Edits to a minibinder against UPF0102 protein DHV25_02335

The target is UPF0102 protein DHV25_02335, from the Parcubacteria group.

Target sequence: MRLATRSASLPTCETYYQALGRIGERIAFDFVRQHGYEVVDQHVTAREGELDLIALDQGEFVFIEVKTRRSRLFGEPEYALTPFKLQRIRRAIAKYVQRHGIINQPYRLDCICIVISHFRSDVRHYIGCG

The starting binder is a helical protein of 72 residues: MSIYDLLTPEQRKLVDMTPEEFFEYIKNNPELKEVVANPKKISKLSEEKAILFAIIIMNFRDRYPEEYAKLQ

Structure prediction before any mutation:
Amino acid sequence: MRLATRSASLPTCETYYQALGRIGERIAFDFVRQHGYEVVDQHVTAREGELDLIALDQGEFVFIEVKTRRSRLFGEPEYALTPFKLQRIRRAIAKYVQRHGIINQPYRLDCICIVISHFRSDVRHYIGCG
Amino acid sequence: MSIYDLLTPEQRKLVDMTPEEFFEYIKNNPELKEVVANPKKISKLSEEKAILFAIIIMNFRDRYPEEYAKLQ
């Protein structure tokens, strides 16, 4: 019996913003690996929500929300998540932890914020933002 | 790290076009022309092509906003 591996064809993008998000996720993937993290999963979709990036940092599971923008937002910190979004992320994390049996291991939620302008990207990593 | 680092050398040439080069390129590339005219059509593209087209359009729009507006 042959089980599906990680898909050879990724889902198509529906809008500019989805394409922008995919660019940001590729940048975040490279960033965390360059900083010594081992990426263990990405684009985990469940009924509860989507997990962008999942990595190991010296034995700690790090769930990473990737936010990608064309400019900085005024007012609120760029790493801020709405209560609704945070709740969905936390539910998805809980399901992932349960499904993969990592109940007694430390984990945290981080945010990677990327601003893309004129072929520049400014990457900021906020540890423990959730 | 730069978005430019994610592109092949061939793709990099597409994201630095002048307005004249951009206008000529879309005339010869119906898929990109359709996305410029109707951004929602990016959803019909493969992920890699959608990413490339988004980069081309965003970069041109950022550099030449008045020229881009003429295409809307």

The site centres on a target helix running from about C13 to D30, with the loop before it and a strand and loop around I116 to S121. All structures and binding effects here are computed, and none has been measured. Each design edits the incumbent, the best binder so far. The first incumbent is the starting binder, which has no reliable placement on the target.

Problem. I51T and R63E edit binder helix 5, where neither residue has known contacts. How well is this design predicted to bind?

Solution. Probably less well than before. Its placement stays uncertain, so no contacts explain the loss. The starting binder remains the incumbent.

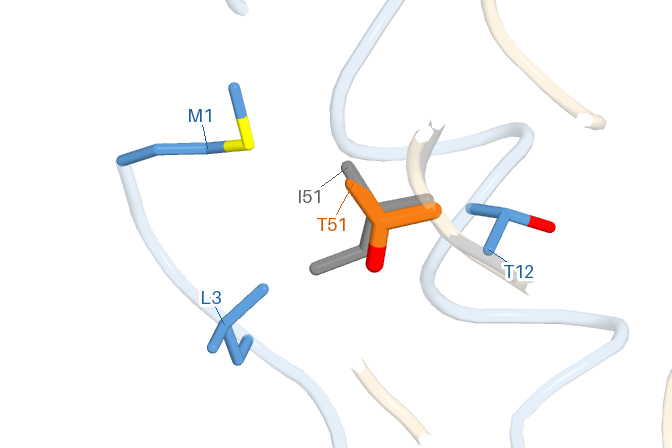
An overlay shows I51T near target M1, L3 and T12, with the old side chain gray, the new one orange and target residues blue. Dashes in these pictures mark polar contacts in a single prediction; the text counts only contacts that most of the models share.

Problem. K40E reverses a charge in binder helix 4, while I51R and I57V alter helix 5, all without established contacts. How does predicted binding compare with the incumbent's?

Solution. It is worse, and the edits are dropped. Again there is no dependable pose to interpret.

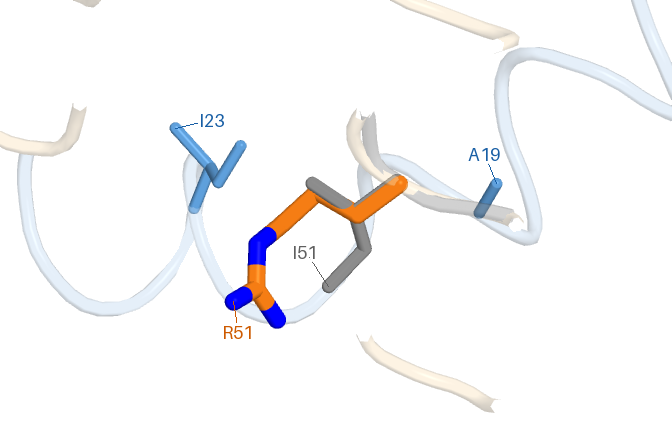
An overlay shows I51R with target A19 and I23.

Problem. M1Q and M58D put polar residues at the binder's N-terminus and in helix 5, replacing methionines with no known partners. Is the binder expected to attach better?

Solution. No, less well, and both edits are discarded. The pose remains unresolved, and so does the cause.

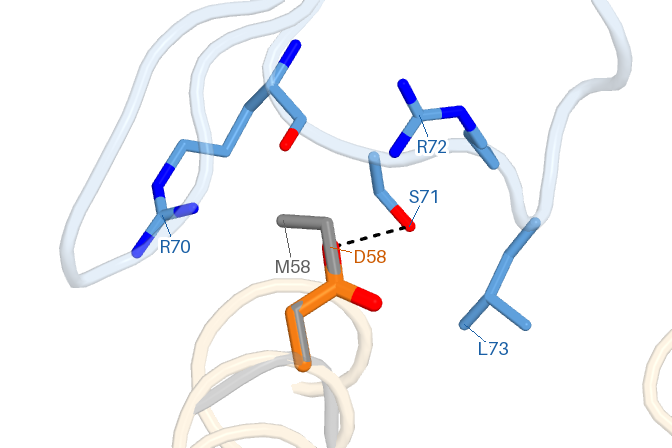
An overlay shows M58D with target R70, S71, R72 and L73.

Problem. K33Q, S43N and R61K edit binder helices 3, 4 and 5, still with no contacts to go on. How well is this design predicted to bind?

Solution. Probably far better, and it becomes the incumbent. A pose emerges in which binder K61 rests on target Y16, Q33 grazes target S9, and N43 brushes target R22 and H43. No edit can be credited alone.

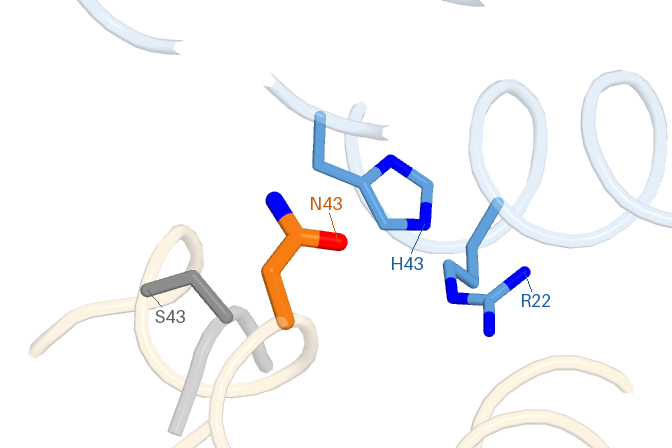
An overlay shows S43N with target R22 and H43.

Problem. P39V replaces a proline in binder helix 4 that packs against target E14, T15 and Q18. How does predicted binding compare with the incumbent's?

Solution. It is far worse, so proline stays. The design loses its reliable placement. Proline's ring restricts the backbone and may hold this helix in a shape that fits the target.

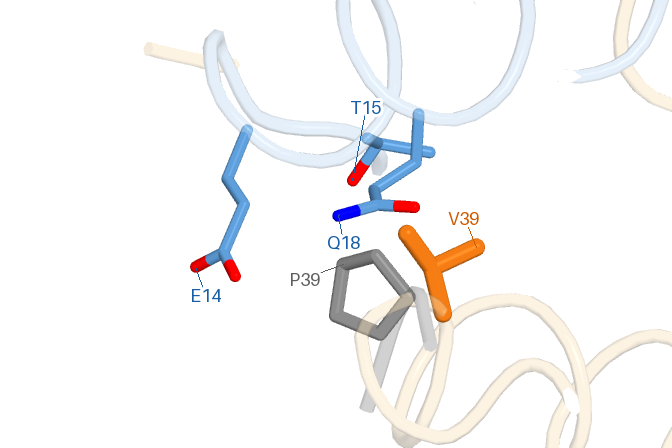
An overlay shows P39V with target E14, T15 and Q18.

Problem. A54R edits binder helix 5, where alanine sits against target A19 and I23. Is the binder expected to attach better?

Solution. No, much less well, and alanine stays. No trustworthy pose survives. The helices meet closely here, probably leaving too little room for a larger side chain, especially a charged one.

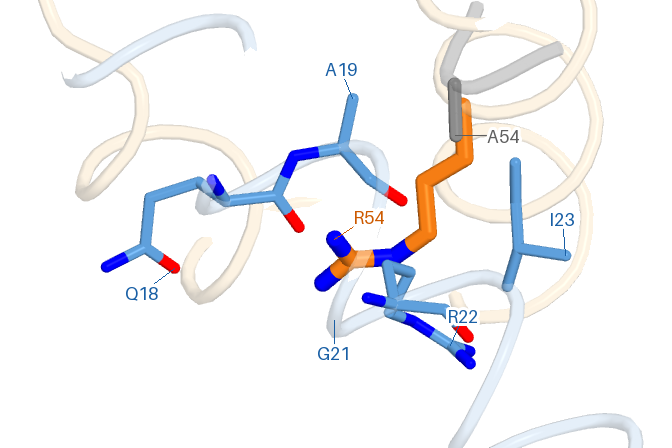
An overlay shows A54R with target Q18, A19, R22 and I23.

Problem. Q33R replaces a glutamine in binder helix 3 that only grazes target S9. How well is this design predicted to bind?

Solution. Probably far less well, so glutamine stays. The arginine skims target A8, while binder I26 and L71 lose their packing on target P11. The edit may unsettle the grip on that loop, though its own faint contact hardly explains so large a loss.

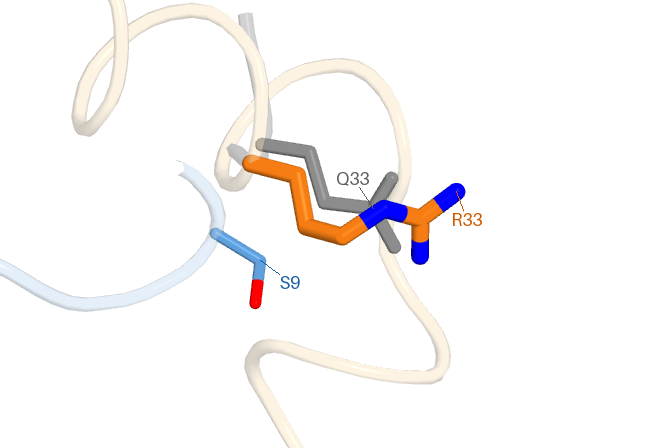
Q33R is shown with target S9.

Problem. Y4L edits the binder's N-terminal loop, where tyrosine lies against target F119. How does predicted binding compare with the incumbent's?

Solution. It is better, making a new incumbent. Leucine keeps the F119 contact, and binder I3 now packs on target I27. The smaller hydrophobic side chain may let the loop settle closer.

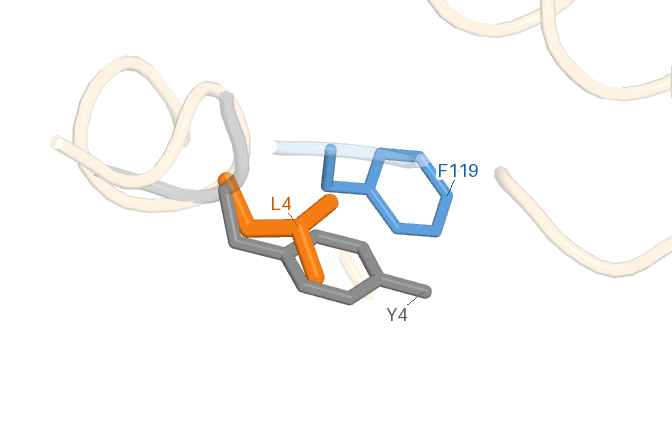
Y4L is shown with target F119.

Problem. S2N replaces a binder loop serine that brushes target F119 and R120. I57V trims a helix 5 residue that packs on target T15 and A19. Is the binder expected to attach better?

Solution. Yes, and both edits carry forward. Binder N2 only grazes F119, while V57 meets target Y16 and A19. Binder M1, N43 and F53 gain packing on target I27, H43 and T15, respectively. The helices may nest more snugly, but neither edit is isolated, and I57V also appeared in an earlier losing combination.

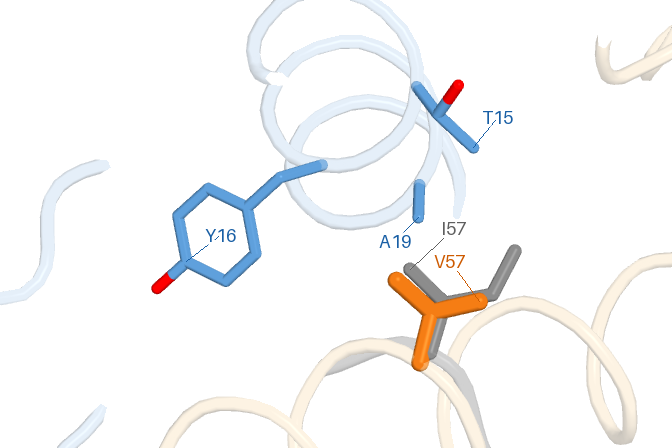
I57V is shown with target T15, Y16 and A19.

Problem. I26V shortens a side chain in binder helix 2 that packs on target P11. How well is this design predicted to bind?

Solution. Probably less well, so isoleucine stays. Valine leaves P11 and merely skims target S9. Binder F53 and V57 also lose target T15 and Y16, respectively. Isoleucine's extra carbon seems needed to reach the proline.

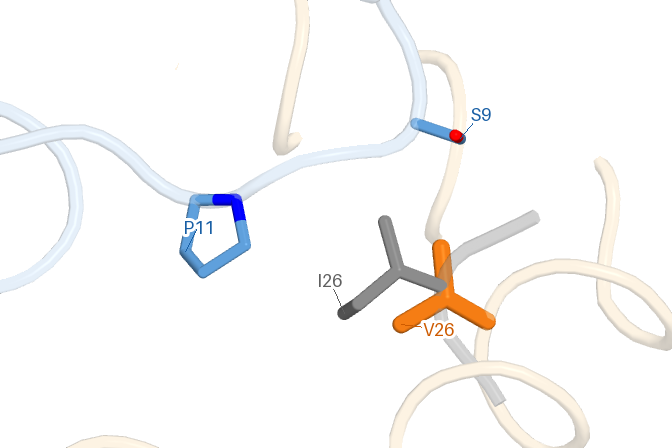
I26V is shown with target S9 and P11.

Problem. Y68L edits binder helix 6, where tyrosine packs on target P11, T12 and Y16 and hydrogen-bonds to the T12 backbone. How does predicted binding compare with the incumbent's?

Solution. It is comparable, and the incumbent stands. Leucine keeps P11 and T12 but gives up Y16 and the hydrogen bond. Nonpolar contact with the loop appears sufficient here.

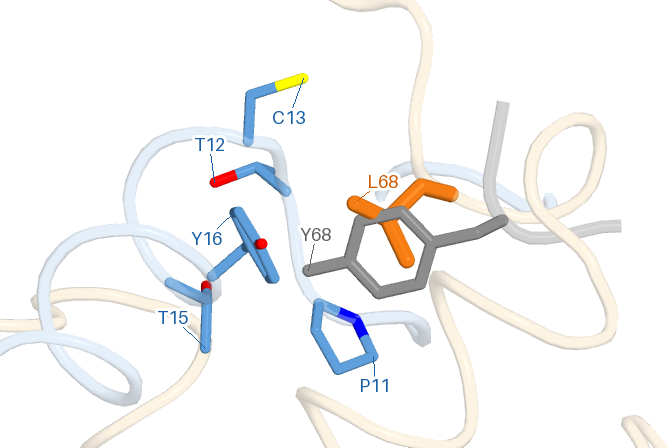
Y68L is shown with target P11, T12, C13, T15 and Y16.

Problem. L4Y restores tyrosine beside target F119. In binder helix 3, Q33M replaces the glutamine grazing target S9, and V36I enlarges a valine packed on target S9, L10 and P11. Is the binder expected to attach better?

Solution. No, far less well, and all three are dropped. Binder Y4 still meets F119, M33 has no lasting contact, and I36 trades its loop packing for a backbone hydrogen bond to target T15. Binder N43, F53 and V57 lose contacts too. Undoing Y4L and disturbing the loop may both contribute.

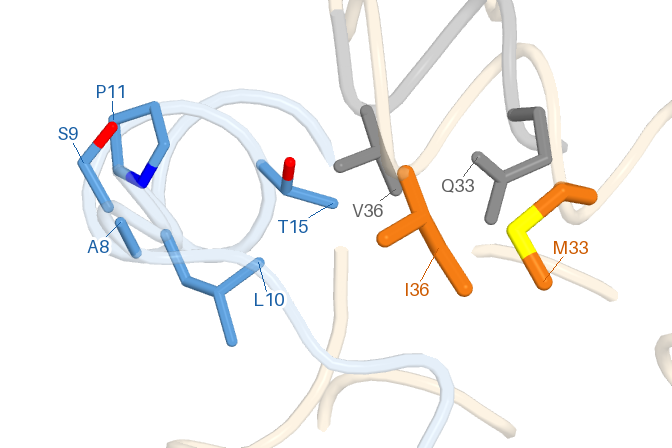
V36I and Q33M are shown with target A8, S9, L10, P11 and T15.

Problem. K27I changes a lysine in binder helix 2 with no steady partner. P39A replaces the proline against target E14, T15 and Q18. How well is this design predicted to bind?

Solution. Probably far less well, so neither edit is kept. The pose becomes uncertain. Losing proline is the likelier cause, since P39V alone had the same effect, but K27I cannot be cleared.

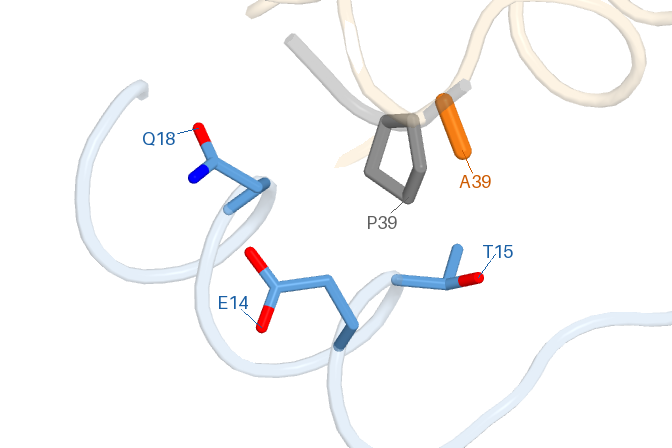
An overlay shows P39A with target E14, T15 and Q18.

Problem. M1R replaces the binder's first residue, which packs on target I27 and pairs backbones with target S121. How does predicted binding compare with the incumbent's?

Solution. It is about equal, and methionine stays. Arginine loses I27 but retains the pairing and adds another backbone hydrogen bond to S121. That bond may offset the lost packing.

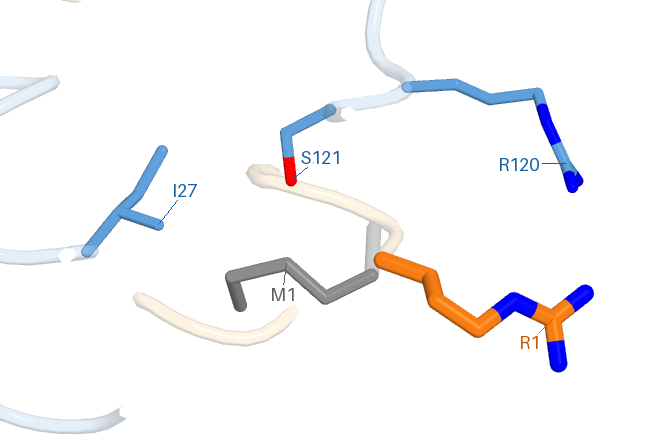
M1R is shown with target I27, R120 and S121.

Problem. M1A shortens that same residue, L6T replaces a binder loop leucine lying on target R26, and K61M removes the charge from the helix 5 residue on target Y16. Is the binder expected to attach better?

Solution. No, less well, and the edits are dropped. Binder A1 keeps the S121 pairing but loses I27, and T6 scarcely reaches R26. Binder M61 spreads across target P11, T12 and Y16, and D62 gains a hydrogen bond to Y16, but Y68 loses its bond to T12. Thinner packing by the N-terminal loop may outweigh the gains, though the edits cannot be separated.

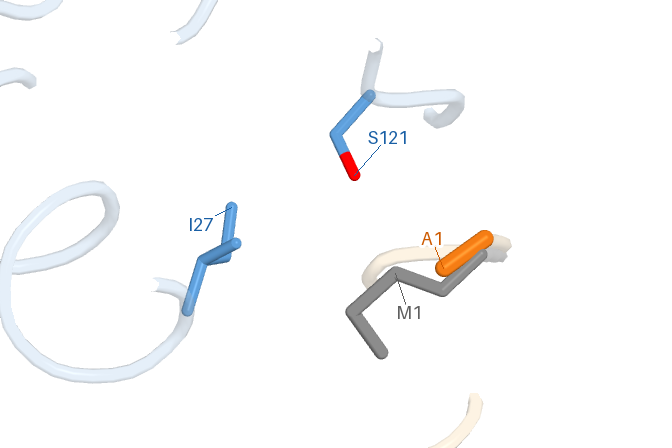
M1A is shown with target I27 and S121.

Problem. F22W enlarges a binder helix 2 ring on target P11. Y68V replaces the tyrosine on target P11, T12 and Y16. Q72F changes the binder's last residue, which packs on target T12 and C13 and hydrogen-bonds to the C13 backbone. How well is this design predicted to bind?

Solution. Probably about as well, so the incumbent stands. Binder W22 packs on target L10 and P11 and hydrogen-bonds to the S9 backbone, while binder E20 gains a salt bridge with target R6. Binder V68 touches P11, T12 and C13, and F72 only T12, both without their former hydrogen bonds. Gains and losses may cancel.

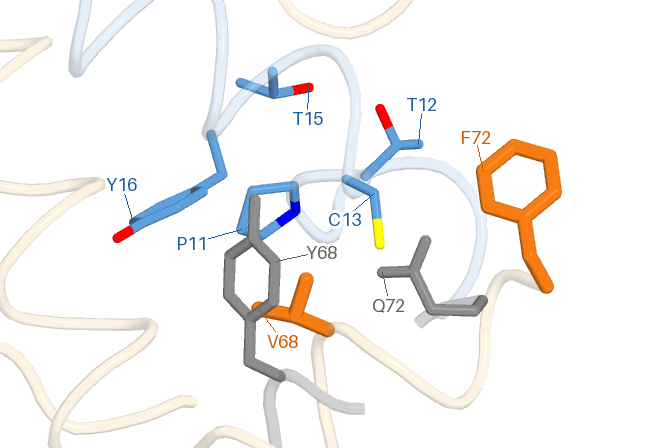
Y68V and Q72F are shown with target P11, T12, C13, T15 and Y16.

Problem. K40F replaces a lysine in binder helix 4 that brushes target Q18 and E50. A54V enlarges the alanine against target A19 and I23. How does predicted binding compare with the incumbent's?

Solution. It is far worse, and both edits are dropped. Binder F40 only grazes Q18. Binder V54 adds target L20, but the pose shifts, pulling binder P39 off target E14 and Q18, and binder I42 off target R22. Crowding at position 54 would agree with A54R, although K40F may contribute.

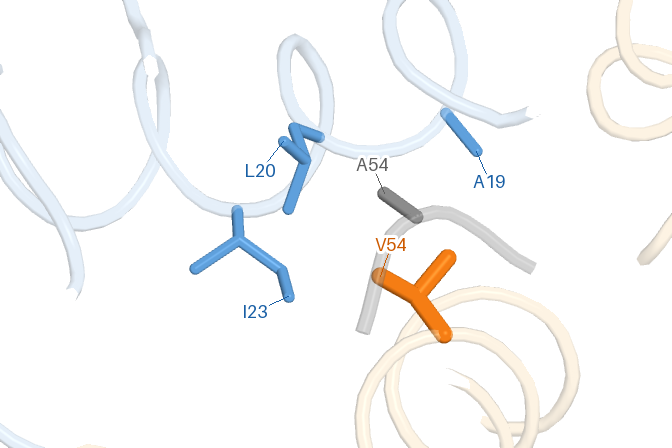
A54V is shown with target A19, L20 and I23.

The best design carries S2N, Y4L, K33Q, S43N, I57V and R61K. It has a confidently modelled interface and is predicted to bind far better than the starting binder.

Final sequence: MNILDLLTPEQRKLVDMTPEEFFEYIKNNPELQEVVANPKKINKLSEEKAILFAIIVMNFKDRYPEEYAKLQ

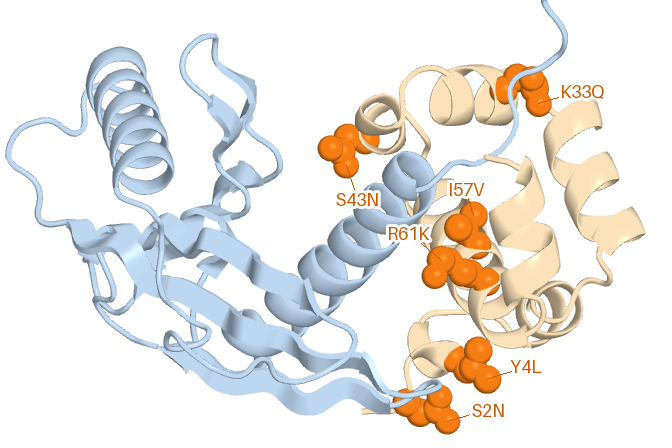
The final complex shows the target in pale blue and the binder in pale orange, with changed side chains as orange spheres.

The predictions favor a largely nonpolar binder helix laid closely along the target helix, with small A54 against target A19 and I23, flanked by binder I51, F53, I55, V57 and M58. Binder K61 covers target Y16, and P39 sits against target E14, T15 and Q18. Salt bridges link binder E47 to target R22 and R26, and binder D62 to target R70, though no edit tests them.

On one side, the modelled interface surrounds target P11 with hydrophobic binder residues F22, I26, V36, Y68 and L71, and position 68 tolerates leucine. On the other, binder I3, L4, V15 and M58 gather around target F119, with leucine preferred to tyrosine at position 4. Backbone hydrogen bonds tie the binder's N-terminus to target F119 and S121, and position 1 tolerates arginine. The predictions argue against enlarging binder A54, replacing P39, shortening I26 or putting arginine at position 33.